Student: The surface in question belongs to acyl-CoA thioesterase from Azovibrio restrictus, where a helical face lies beside the edge of a sheet. An 86-residue minibinder covers it.

Target: MPKEENMFGDIFGGWVMAHVDLAGGVEAMRYSRGRVATVAVNAFQFHQPVSSGDVVSFYARVLSVGRTSMTIAVEVYAERHPQNPVTVKVTEATLTYVAMGPDGNKRDVPRENA

Starting binder: RNEVRLNDNYTVLIIIQTVTVPRRGEPRDVEISVLLAREDGEWVFIGWRFTGASPEIFSSKDFELDVELEVRGERLTVDVDVREKQ

Predicted starting complex, target first:
Amino acid sequence: MPKEENMFGDIFGGWVMAHVDLAGGVEAMRYSRGRVATVAVNAFQFHQPVSSGDVVSFYARVLSVGRTSMTIAVEVYAERHPQNPVTVKVTEATLTYVAMGPDGNKRDVPRENA
Amino acid sequence: RNEVRLNDNYTVLIIIQTVTVPRRGEPRDVEISVLLAREDGEWVFIGWRFTGASPEIFSSKDFELDVELEVRGERLTVDVDVREKQ
């Protein structure tokens, strides 16, 4: 038999939260050009469950930047029923990351040369 | 193949989708995460991983992903093919 999660079609927040953190972390690593650490989940809102077979997408963007920290917004959507597609918002979150140096200490977030 | 609606306000996109992988003559449906980033106004592939499969059974280092991206207006089509490495 497939895993029980696949049979019920719903996957609870653990793996969703892990991918929220992955998306936010990738955004923070790219923005700061280096290692980051997750220091807070500031908000987390569940709207709809994820079902087996959904195409799930995680979108991340920088909301604000402090001296060593970055606040990242992540929105999560699911598209279901490929013959009659419906897109639903699964969750949204705001996370805080800090830029880390190679010695394990915090470092300043680089400012973009725009 | 899967299609998602683009949102240009965002710079990282992770898409989770089910793919069929060959495995010793018995194909398996597994979930993968396809990681994309926006670089110079274009969405580019930056990585992938198995999402819902056990790491002991499916390790991404044993597989390759072929990815094709196509943007049409507000939609991004992501075509993937997973192959076992030799």

How do they meet?

Tutor: The binder's second strand pairs with the target's backbone at V56, F58 and A60, while its side chains reach the target's helix and sheet. All structures and binding outcomes here are computed, not measured.

Student: The first step is V4M with V12A. Binder V4 grazes the target's sheet, and V12 rests against target V26 and E27. How does the variant compare with the start?

Tutor: Its predicted affinity falls short. A12 keeps its backbone pairing but loses target V26, and binder R5 loses a backbone hydrogen bond to target Y59. Alanine may be too small, though either mutation could be responsible.

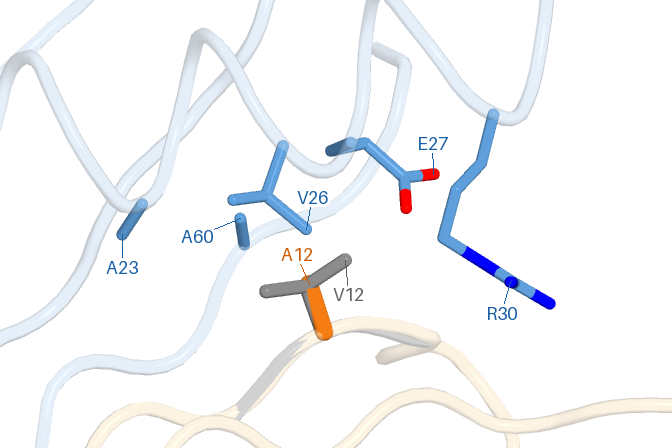
V12A near target V26 and E27, with the old side chain gray, the new one orange and target residues blue. Each close-up shows one of several predicted models, with close polar atoms joined by dashes; some don't hold up in repeat predictions, and the text doesn't count them.

Student: Binder N7 sits in a loop without lasting target contact. Should we expect N7R to help?

Tutor: Yes, improvement is expected, and this becomes the best design so far. R7 reaches target Y59 and Y77, probably because its long, positively charged side chain suits aromatic rings.

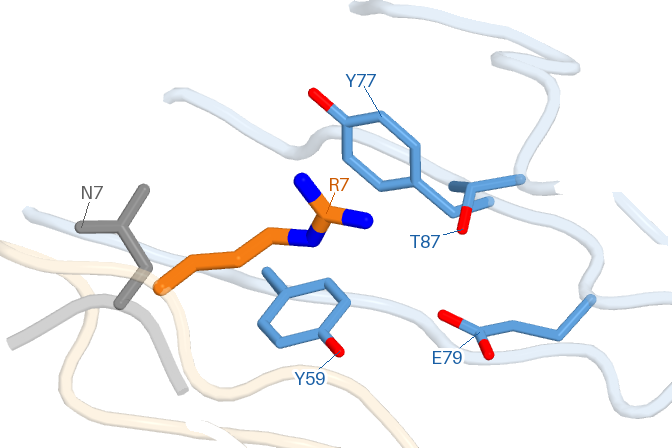
N7R with target Y59 and Y77.

Student: Next come Y10F and I15V. Binder loop residue Y10 lies against target Y59, A60, R61 and E75, hydrogen bonding to E75, while I15 skims the paired strand. Would the grip loosen?

Tutor: No, it is predicted to tighten, so both join R7 in the best design so far. F10 keeps the same neighbors without the hydrogen bond, and V15 remains peripheral. The hydroxyl seems dispensable, but neither mutation can take sole credit.

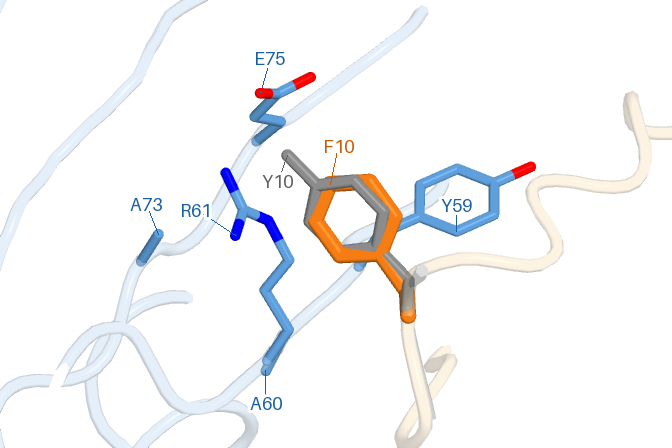
Y10F among target Y59, A60, R61 and E75.

Student: How does F10W, enlarging the ring in that same site, compare with the best design so far?

Tutor: It is predicted to bind less well. W10 adds target A73, and hydrogen bonds appear elsewhere, so the contacts don't explain the decline. The larger ring may fit awkwardly.

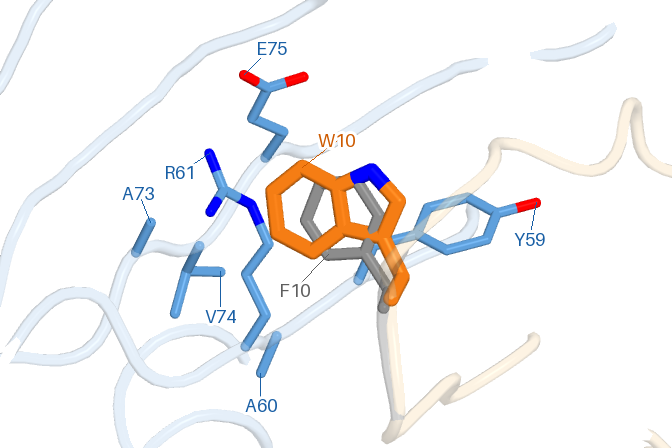
F10W with target Y59, R61, A73 and E75.

Student: Binder R7 lies against target Y59 and Y77. Would R7E be an improvement?

Tutor: No, expect a decline. E7 retains Y59 but loses Y77. Like the original asparagine, it is shorter than arginine, and its negative charge may suit a region containing target E75 and E79 poorly.

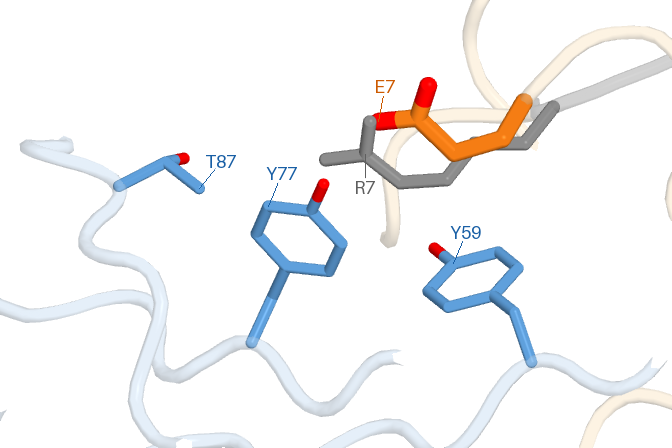
R7E beside target Y59 and Y77.

Student: R49, on the binder's fourth strand, only brushes target L22. Would R49F cost any grip?

Tutor: No, the modelled grip stays about the same. F49 settles against L22, but binder T51 loses target H19, and binder I16 trades target V56 for W15. These changes may cancel, and R49 stays.

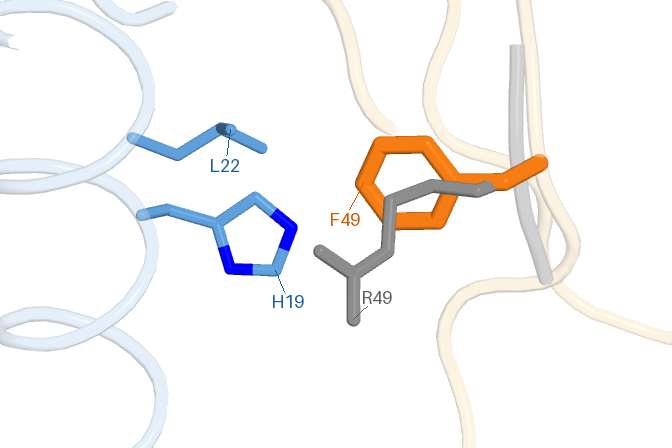
R49F near target H19 and L22.

Student: Binder I16 touches target H19, V56 and F58, and binder E39 forms a salt bridge with target R30. How does I16A with E39S compare?

Tutor: It closely matches the best design so far in predicted affinity, and is not kept. The salt bridge goes, while A16 touches target W15 and keeps its backbone pairing. New contacts with target W15 and E79 may compensate.

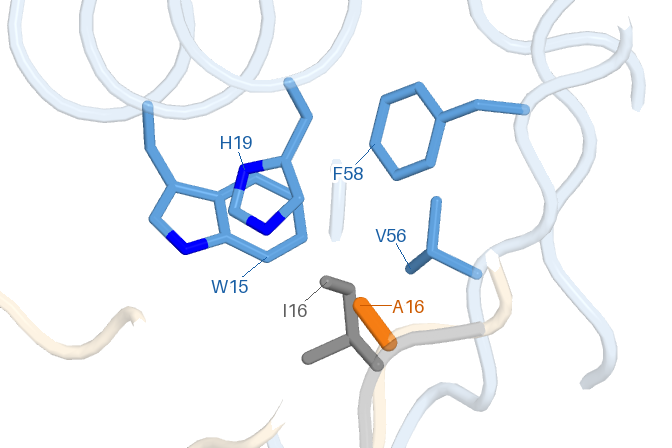
I16A with target W15, H19, V56 and F58.

Student: Binder V12 meets target V26 and E27, and binder L35 grazes V26. Should V12Q with L35I improve things?

Tutor: No, weaker binding is expected. Q12 adds a hydrogen bond to target E27's backbone and I35 leans on V26, but binder S33 and T51 both lose target H19. A polar side chain may sit poorly beside V26, though the mutations aren't separated.

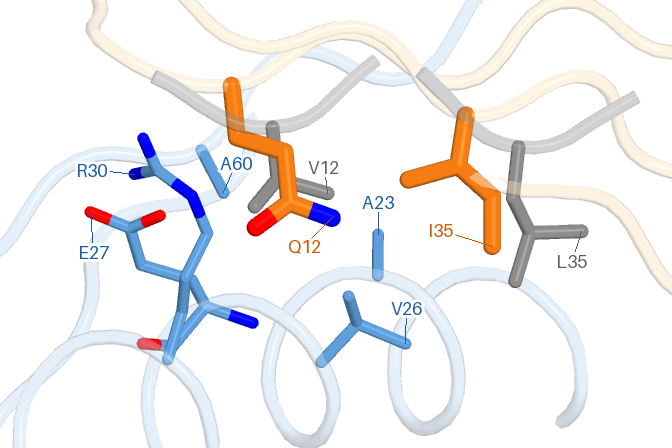
V12Q and L35I near target V26 and E27.

Student: A37, on the binder's third strand, touches target R30. Would A37Y loosen the hold?

Tutor: No, the predicted hold is much the same, so A37 stays. Y37 also lies against R30, suggesting there is room for a ring but little reward.

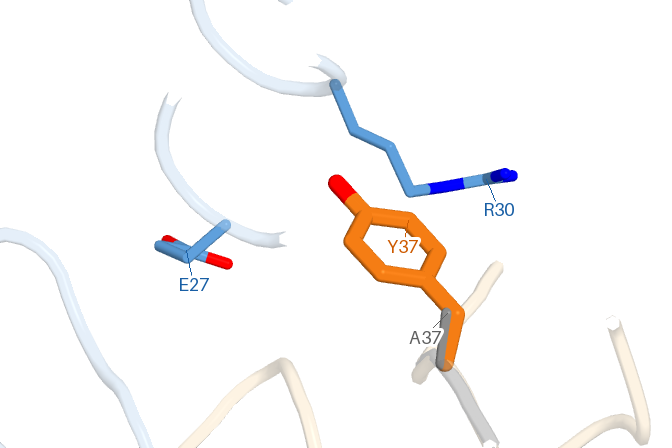
A37Y beside target E27 and R30.

Student: Binder R1 makes no consistent target contact, and L13 rests on target Y59. How does R1M with L13M compare?

Tutor: Predicted affinity is about level, and neither is kept. M1 stays clear of the target, while M13 still meets Y59, plausibly one flexible hydrophobic side chain substituting for another.

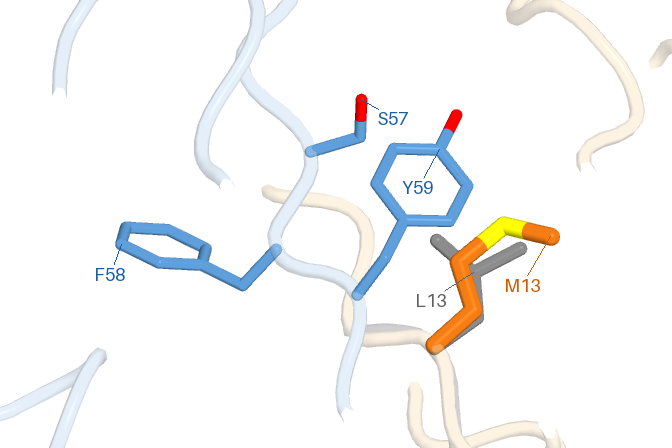
L13M with target S57 and Y59.

Student: Binder loop residue T51 touches target H19. Should T51V help?

Tutor: No meaningful change is expected, so T51 stays. Valine has a similar shape and keeps the contact, suggesting the hydroxyl matters little.

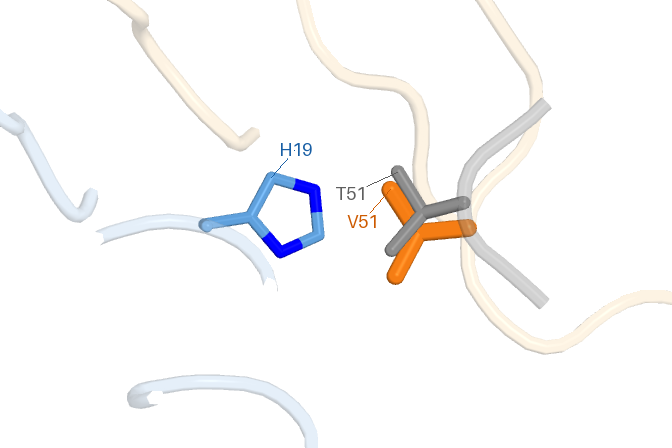
T51V beside target H19.

Student: Binder F10 sits among target Y59, A60, R61 and E75. Would F10H lose grip?

Tutor: Yes, the predicted grip loosens. H10 keeps the others but loses E75. A smaller, more polar ring probably fills the site less well; with tryptophan also worse, phenylalanine's size and nonpolar character look well matched.

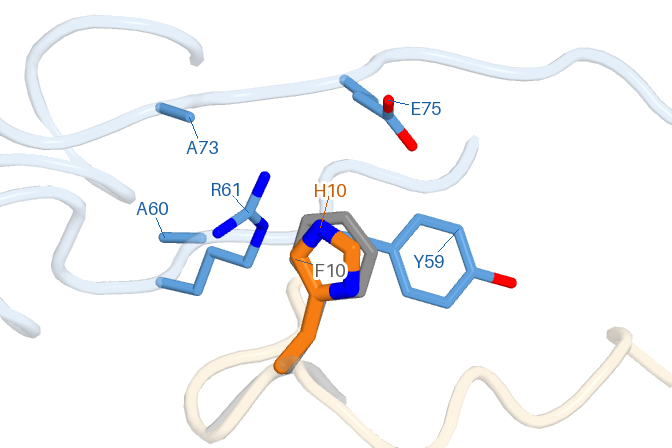
F10H among target Y59, R61 and E75.

Student: Binder N9 grazes target R61, and binder R38 has no regular target partner. How does N9D with R38K compare?

Tutor: Computed binding is similar, and neither is adopted. D9 only brushes R61 despite their opposite charges, and K38 stays uninvolved. Binder R7 gains a salt bridge to target E75 and a hydrogen bond to Y77, without evident benefit.

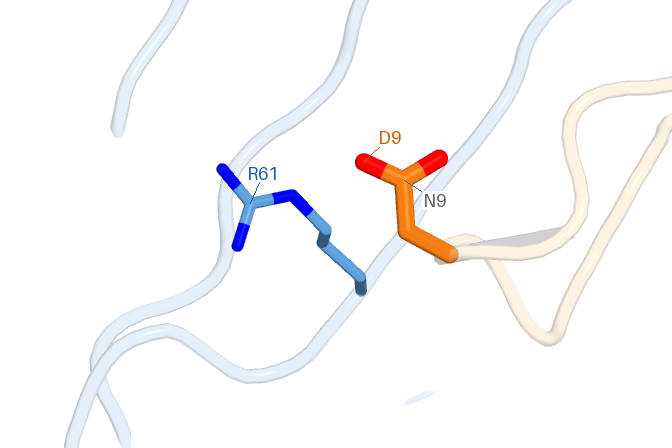
N9D near target R61.

Student: E3, on the binder's first strand, skims target E79. Should we expect more from E3Y?

Tutor: No, expect little change, so E3 stays. Y3 reaches target P85, perhaps too peripheral a contact to matter.

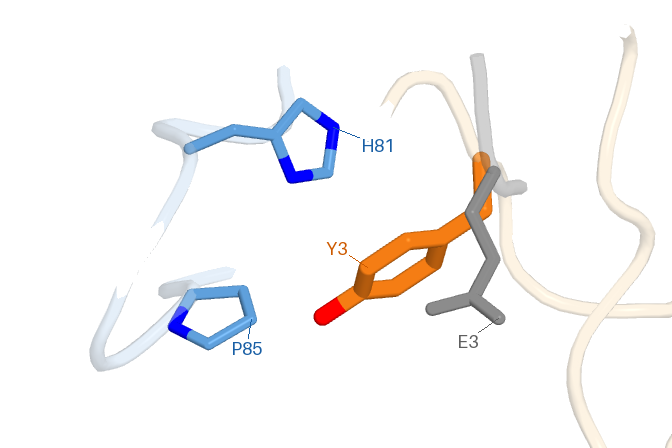
E3Y near target H81 and P85.

Student: Binder S33 hydrogen bonds to target H19. Would S33L weaken the grip?

Tutor: No, it is predicted to hold about equally, and S33 stays. L33 gives up the bond and only brushes target H19 and L22. That bond may contribute little, or gains elsewhere may offset it.

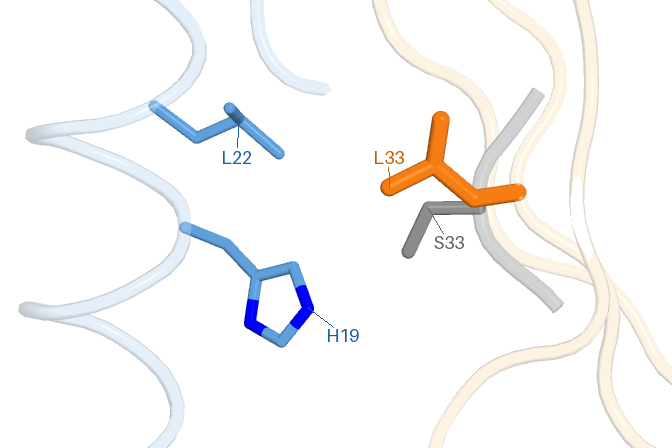
S33L with target H19 and L22.

Student: Binder N2 grazes target V55, and binder I14 nestles among target L22, A23 and F58. How does N2F with I14K compare?

Tutor: Its predicted affinity falls far short. F2 rests on V55. K14 keeps its backbone pairing and hydrogen bonds to target H19, but loses L22, while binder S33 loses its bond to H19. Placing a charge in a hydrophobic site is the likely cost, although N2F is not tested separately.

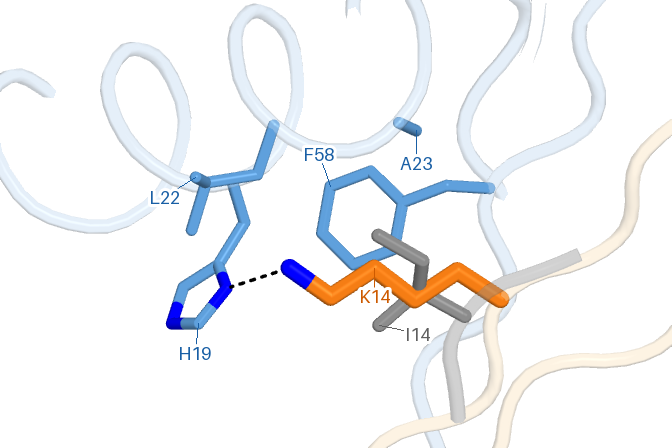
I14K among target H19, L22, A23 and F58.

Student: Which design is best overall?

Tutor: The one carrying N7R, Y10F and I15V. It is predicted to bind far better than the start, with a confidently modelled interface.

Final binder: RNEVRLRDNFTVLIVIQTVTVPRRGEPRDVEISVLLAREDGEWVFIGWRFTGASPEIFSSKDFELDVELEVRGERLTVDVDVREKQ

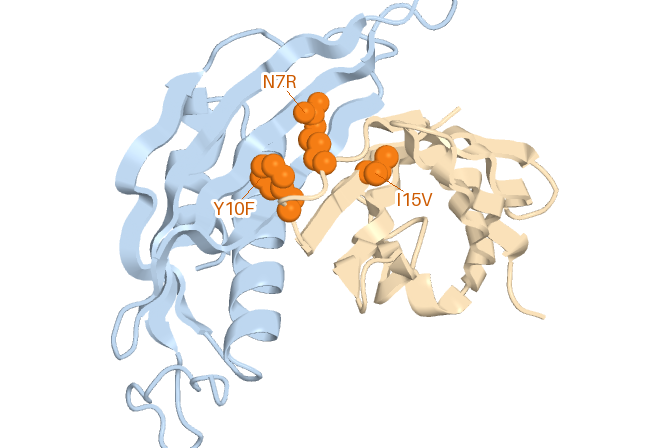
The final complex, with the target pale blue, the binder pale orange and side chains that differ from the start as orange spheres.

Student: What does this target want from a binder?

Tutor: The predictions favor a strand paired with target V56, F58 and A60, carrying hydrophobic side chains toward the helix: valine at binder position 12 beside target V26, and isoleucine at 14 against target L22, A23 and F58. Alanine or glutamine at 12 and especially lysine at 14 look worth avoiding, though each comes with another mutation.

On the target's sheet, they favor arginine at binder position 7, reaching target Y59 and Y77, over asparagine or glutamate. At binder position 10 they favor phenylalanine over tryptophan or histidine. Binder positions 33, 37, 49 and 51 appear more tolerant, and an extra contact or hydrogen bond alone is no assurance of better predicted binding.